A nanobody against a Streptomyces DUF3562 protein

An exposed hydrophobic patch bordered by charged residues poses a chemical problem: a binder must shield the patch from water without burying charges that have no partner. Here the patch belonged to a DUF3562 domain-containing protein from Streptomyces, and the binder was a 116-residue nanobody. All structures and changes in binding were computed, not measured.

Target sequence: MPEDSRETAAVREVTERLKSTYAGRRTAQEIEAAVGEAYNHLRDRPVRDFVPVLVERRARRILADLAVTLREGQG

Starting nanobody: EVQLVESGGGLVQPGRSLTLSCAASGFAVSDYVMGWYRQAPGKQRELVAAIFGLSTSYADSVKGRFTISRDNAKNSIYLQMNSLRPEDTALYYCAALDDSRRKLYWGQGTQVTVSS

Co-folded model of the target and the binder:
Amino acid sequence: MPEDSRETAAVREVTERLKSTYAGRRTAQEIEAAVGEAYNHLRDRPVRDFVPVLVERRARRILADLAVTLREGQG
Amino acid sequence: EVQLVESGGGLVQPGRSLTLSCAASGFAVSDYVMGWYRQAPGKQRELVAAIFGLSTSYADSVKGRFTISRDNAKNSIYLQMNSLRPEDTALYYCAALDDSRRKLYWGQGTQVTVSS
């Protein structure tokens, strides 16, 4: 499925960009999990054009919430 | 009422630069997914660039040459187009995604023609 391959590649690029952005603050596994959750959230969205930007925004929210949760939980 | 007004198109030579502007009214550009589409004669309309919050995305054909940006104070988005090529010739549309209604709002378009 060429369209599926392009979408998947674009989401992989988001993952790599976030690994660079969060270097030293998040593990690769945490970033991959956040992207995977964000992408799965959009699996049934009929308009696919904006999936990469929507995935990135949602993954950033998940990663930001993880930081808040860990600080409060580690208190 | 949602309105999107594009400007800045024109005729330019290959290798030159052009900046498109899209002024929005009826909503805040910071609250919506915003994007630029283009449609060349005989081709389907394609997404060129998108912006939502701090996140941007680009079509492969324009990566490294085009930059989308947002100015919240002017309630506008922009498309900086560098190193223009004849294949960039198209009618360029500003679009906004109303996620709650699953609807794209469109401007009327601004023509970009890249030719010697």
């Amino acid at each position: 499925m060429p369209e599926d391959s392009r979408e998947t590649a674009a989401v992989r690029e988001v993952t790599e960009r976030l690994k660079s952005t969060y270097a030293g603050r998040r593990t690769a596994q945490e970033i991959e999990a956040a992207v995977g959750e964000a992408y799965n959230h959009l699996r049934d969205r009929p308009v696919r054009d904006f999936v990469p930007v929507l995935v990135e925004r949602r993954a950033r929210r998940i990663l930001a919430d993880l930081a808040v949760t860990l600080r409060e939980g580690q208190g | 009422e949602v309105q999107l007004v594009e400007s800045g198109g024109g005729l330019v030579q290959p290798g030159r630069s052009l900046t498109l502007s899209c002024a929005a009214s009826g909503f805040a550009v910071s609250d919506y997914v915003m994007g630029w589409y283009r449609q060349a004669p005989g081709k389907q309309r394609e997404l060129v660039a998108a912006i939502f919050g701090l996140s941007t995305s680009y079509a492969d054909s324009v990566k490294g040459r085009f930059t989308i940006s947002r100015d919240n104070a002017k309630n506008s988005i922009y498309l900086q187009m560098n190193s223009l090529r004849p294949e960039d010739t198209a009618l360029y549309y500003c679009a906004a995604l109303d996620d709650s209604r699953r609807k794209l709002y469109w401007g009327q378009g601004t023509q970009v023609t890249v030719s010697s």

Numbering runs sequentially along each chain, not by an antibody scheme. At the start, binder V33, Y37, L47, A50, L97 and L104 surrounded target F50, while the CDR2 loop lay against the helix bearing target V53. Each mutant was made from, and compared with, the parent sequence, meaning the best design up to that point.

With L104I in place, the target was predicted to be engaged worse than by the parent sequence. This CDR3 leucine had rested against target F50, whereas the mutant could not be placed reliably. Isoleucine branches closer to the backbone, which may have fitted poorly in this background.

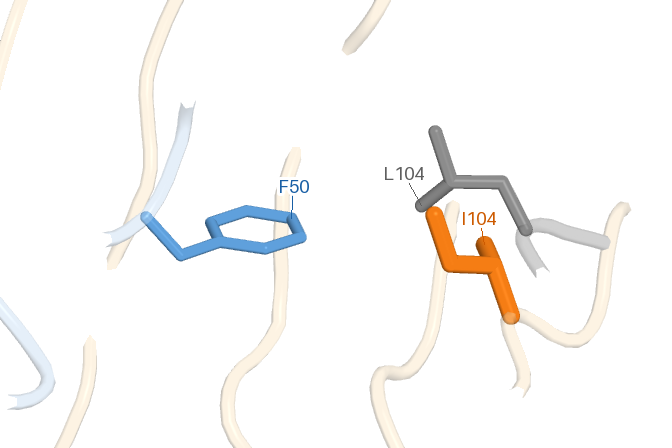
L104I beside target F50, with the old side chain gray, the new one orange and target residues blue. Only one of the repeated predictions is pictured each time, with dashes for its possible hydrogen bonds; the text follows the consensus of the predictions, so the two can differ.

As long as F52E was included, the binder was expected to underperform the parent sequence. The CDR2 phenylalanine had covered target V53, L54 and R57, and no dependable complex emerged without it. Glutamate probably suited the nonpolar surface poorly, despite the nearby arginine.

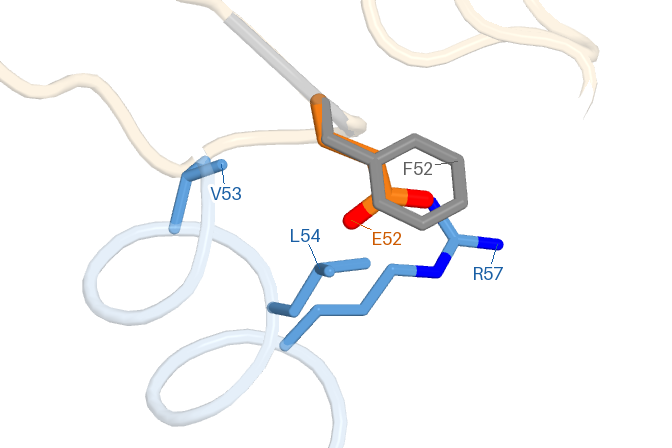
F52E, laid onto the earlier design's pose, with target V53, L54 and R57.

The takeaway for S55A was that predicted binding improved. Both side chains lay against target V53 and E56, so the gain at this CDR2 position may have come from shedding a hydroxyl that was costly to bury. Alanine entered the parent sequence.

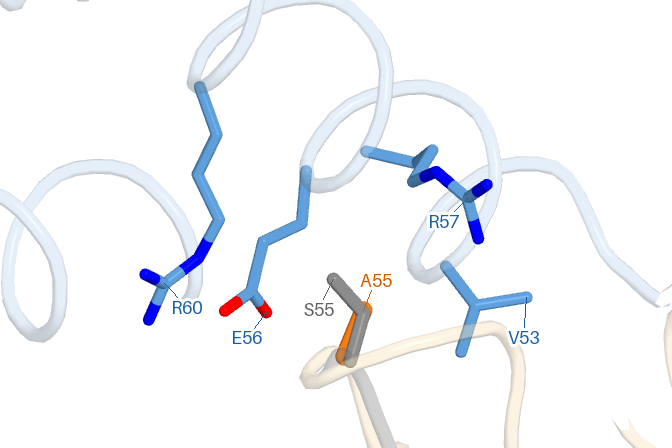
S55A with target V53, E56, R57 and R60.

Once F52M was made, the modelled binder held the target about as before. Methionine kept the contact with target R57 but lost those with V53 and L54. Its nonpolar bulk apparently sufficed, but phenylalanine stayed.

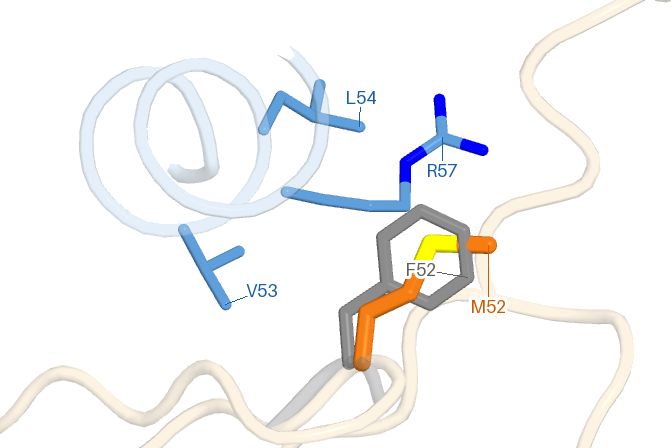
F52M with target V53, L54 and R57.

Computed for V33D: far weaker binding. This CDR1 valine had nestled against target F50 and L54, and the mutant had no trustworthy placement. Burying a carboxylate among those hydrophobic side chains was the likely cost.

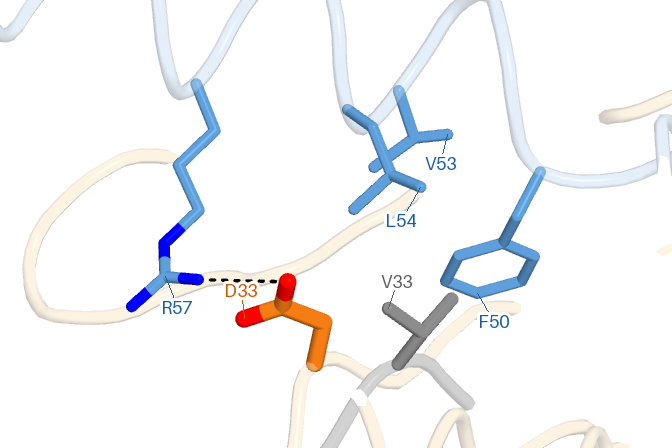
V33D with target F50, V53, L54 and R57.

Consider R102V, which left predicted binding about the same. Valine touched target P46 as the CDR3 arginine had, suggesting that this contact needed neither length nor charge. The replacement was not kept.

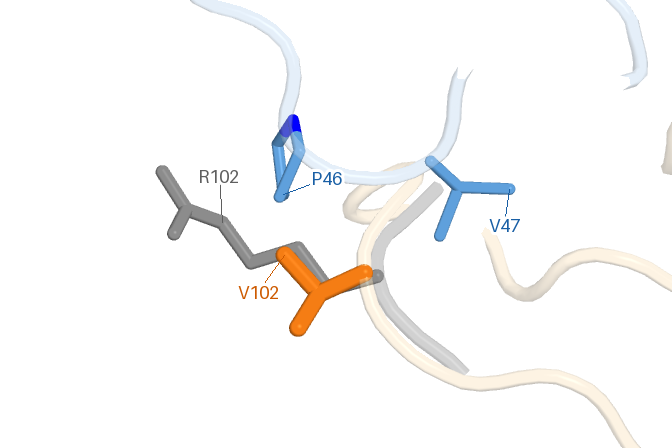
R102V with target P46 and V47.

With S57L, R102L and L104V together, predicted engagement was far worse. Binder S57 had grazed target P52 and V53, while binder R102 and L104 had met target P46 and F50, respectively. The mutant's position was uncertain. A shorter side chain against F50 may have hurt, but no single replacement could be blamed.

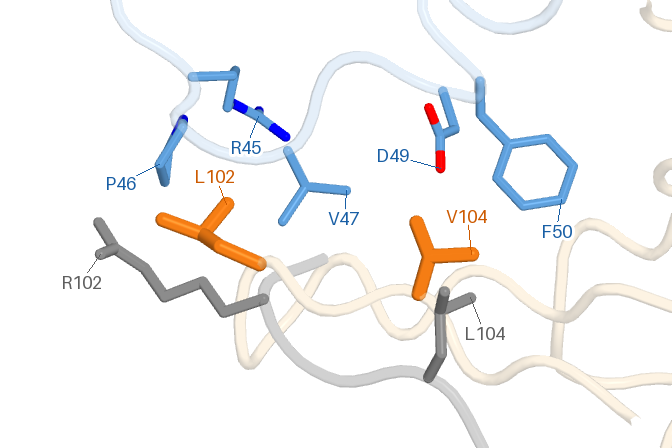
R102L and L104V with target R45, P46, V47, D49 and F50.

When it carried T56I, the binder was expected to outbind the parent sequence. The CDR2 threonine had made a backbone hydrogen bond to target R17, whereas isoleucine only brushed target R17, V53 and E56. These contacts did not explain the gain. The replacement was carried forward.

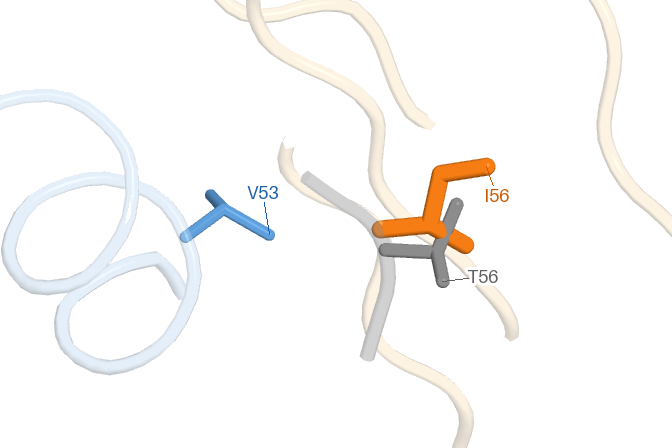
T56I beside target V53.

The verdict on I56L, S57G and R102K together was that predicted binding deteriorated. Leucine kept isoleucine's light contacts, glycine lost a glancing one with target P52, and lysine only skimmed target P46, where arginine had leaned on R45 and P46. Binder F52 also lost its contact with target V53. Glycine may have loosened CDR2, although its effect was not isolated.

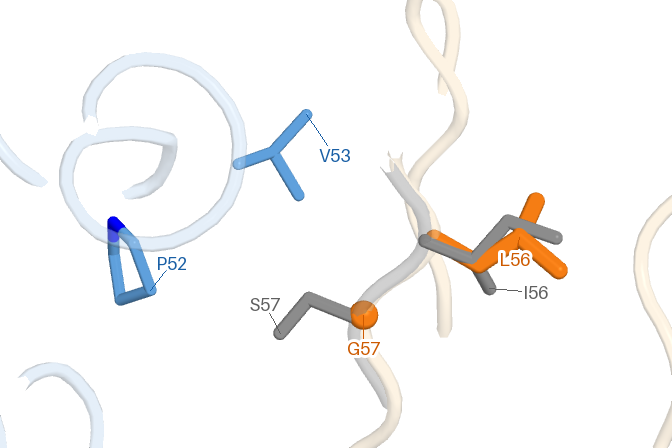
I56L and S57G with target P52 and V53.

Once L97Y was introduced, the modelled binder held the target more tightly. The CDR3 leucine had contacted target F50, and tyrosine reached target V47 as well. The larger ring plausibly covered more of the hydrophobic patch, and it joined the parent sequence.

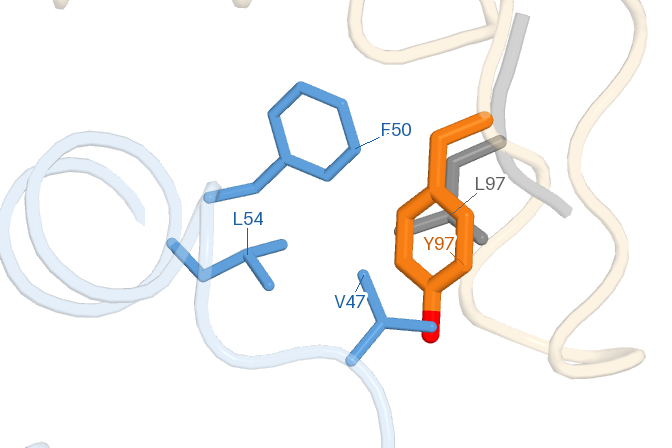
L97Y with target V47, F50 and L54.

Computed for Y32L, G53Y and R102G together: tighter binding. Binder position 32, in CDR1, had no steady target contact before or after. The new CDR2 tyrosine lay against target R57, which glycine had scarcely reached. Removing binder R102 gave up contact with target R45 but also ended a close approach of positive charges. Either of the last two changes could have helped, but credit could not be assigned, and all three were kept.

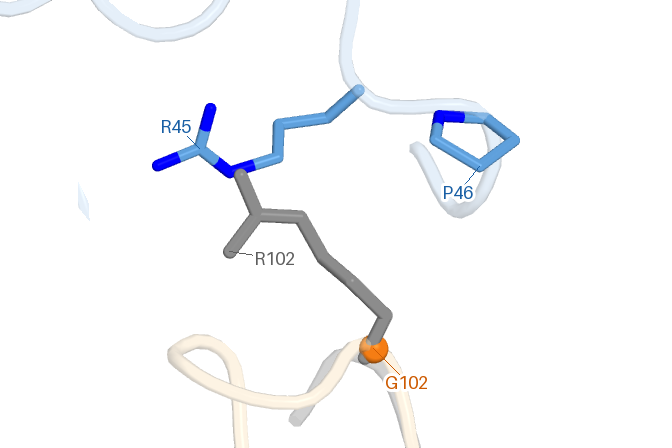
R102G with target R45 and P46.

Consider A55K, which greatly worsened predicted binding. Lysine kept alanine's contacts and formed a salt bridge with target E56, but brought its charge close to target R60. Meanwhile, binder V33 and A50 lost contact with target V53, and binder L54 with target R60. The long side chain probably wedged the surfaces apart, at a cost the salt bridge could not repay.

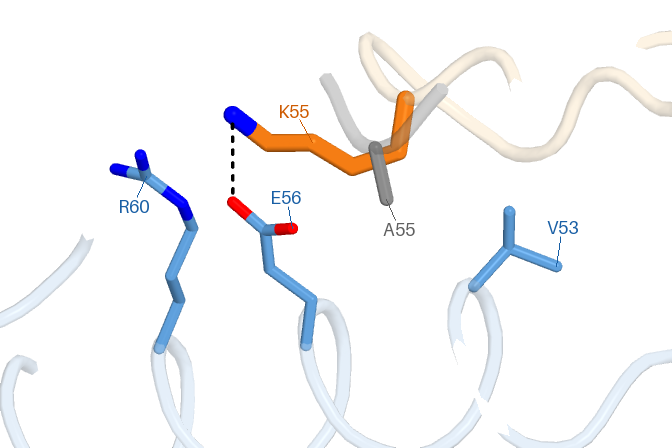
A55K with target V53, E56 and R60.

With Y97V in place, the target was predicted to be engaged far worse. Tyrosine had spanned target V47 and F50, and the mutant yielded no reliable complex. Valine was presumably too short to cover the surface that leucine and, more fully, tyrosine had reached.

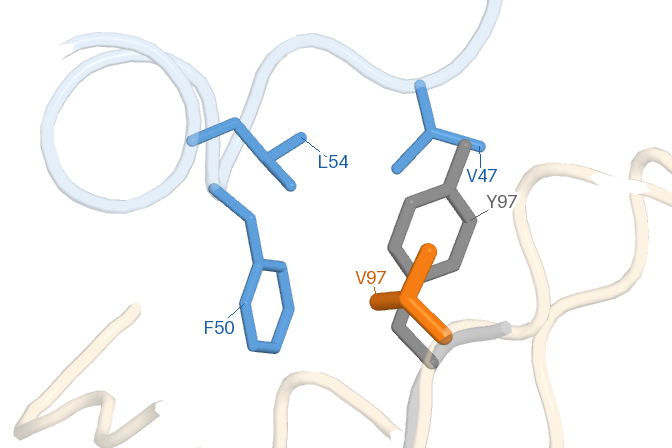
Y97V with target V47, F50 and L54.

As long as A55Y was present, the binder was expected to fall far short of the parent sequence. Tyrosine added contacts with target R57 and R60, and binder Y53 gained a hydrogen bond to target R57. Yet binder V33, A50 and L54 lost the same contacts as with lysine. That a neutral residue did this too pointed to size as the problem.

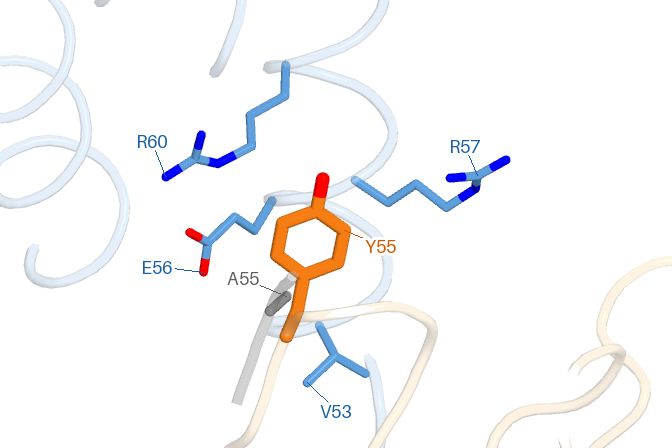
A55Y with target V53, E56, R57 and R60.

The takeaway for F52T was that predicted binding deteriorated sharply. Threonine still met target V53 and R57 but not L54, and binder V33 and A55 lost their hold on target V53. Since methionine had been tolerated without reaching target L54, the likelier cause was too little nonpolar bulk to support the neighbouring contacts.

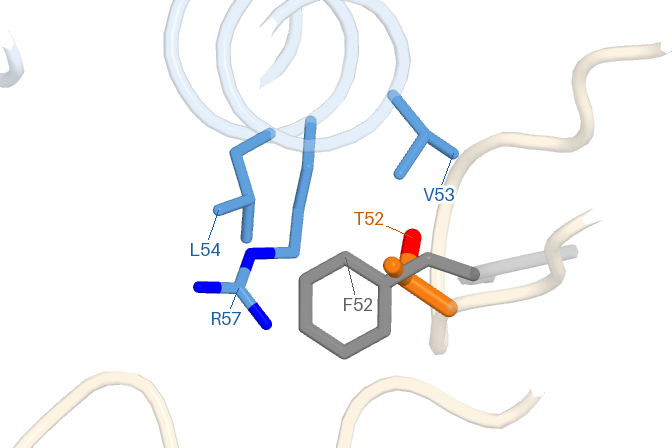
F52T with target V53, L54 and R57.

Once L54H was made in the binder, it was predicted to bind about as before. Histidine rested against target R60 just as leucine had, suggesting a tolerant spot in CDR2. Leucine stayed.

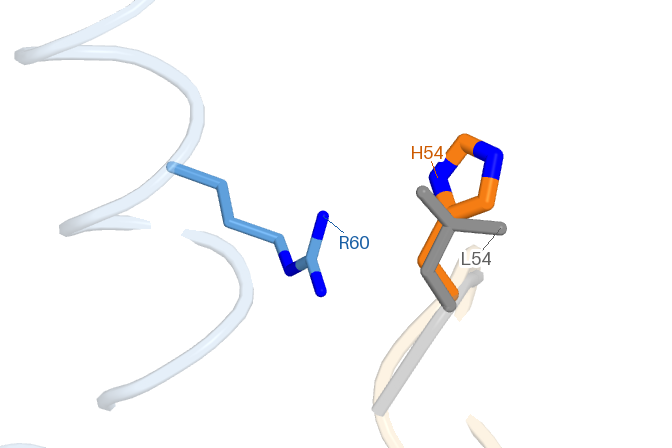
L54H beside target R60.

Computed for L104I, now in the updated parent sequence: essentially unaltered binding. Isoleucine kept leucine's contact with target F50 and was not adopted. The same replacement had been unfavorable earlier, so the intervening changes may have steadied the interface enough to absorb a different shape.

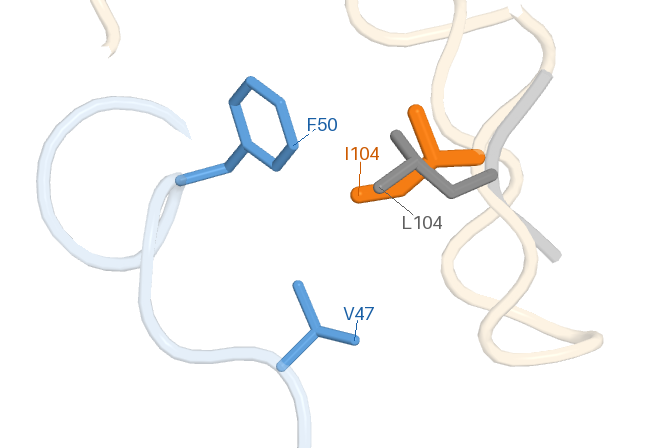
L104I with target V47 and F50.

The best design overall carried Y32L, G53Y, S55A, T56I, L97Y and R102G. It was predicted to bind far better than the start, and its interface was modelled with confidence.

Final nanobody: EVQLVESGGGLVQPGRSLTLSCAASGFAVSDLVMGWYRQAPGKQRELVAAIFYLAISYADSVKGRFTISRDNAKNSIYLQMNSLRPEDTALYYCAAYDDSRGKLYWGQGTQVTVSS

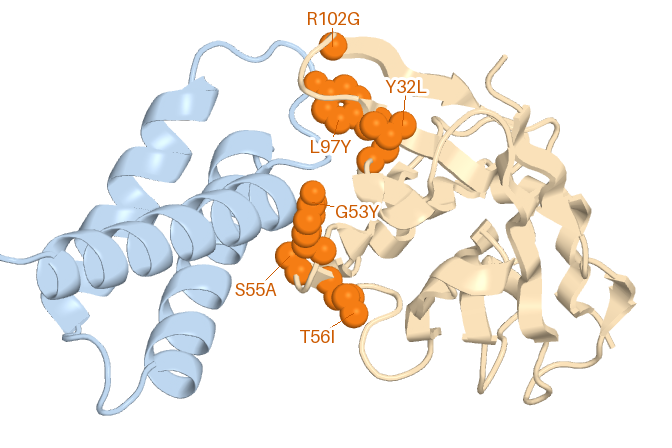
The final complex, with the target pale blue, the binder pale orange and side chains that differ from the start as orange spheres.

The predictions favored a nonpolar enclosure for target F50, built from binder V33, Y37, L47, A50, Y97 and L104, with the ring at 97 extending to target V47. Along the target helix, they favored a large nonpolar side chain at binder position 52, a small alanine at 55 and isoleucine over threonine at 56. The final model also paired binder Y37, K63 and D99 with target D49, E13 and R45, respectively, although these polar partners were never varied. Binder positions 54 and 102 appeared more permissive. The choices to avoid were acidic residues at binder positions 33 and 52, short side chains at 52 and 97, and bulk at 55, even when it offered a new salt bridge or hydrogen bond.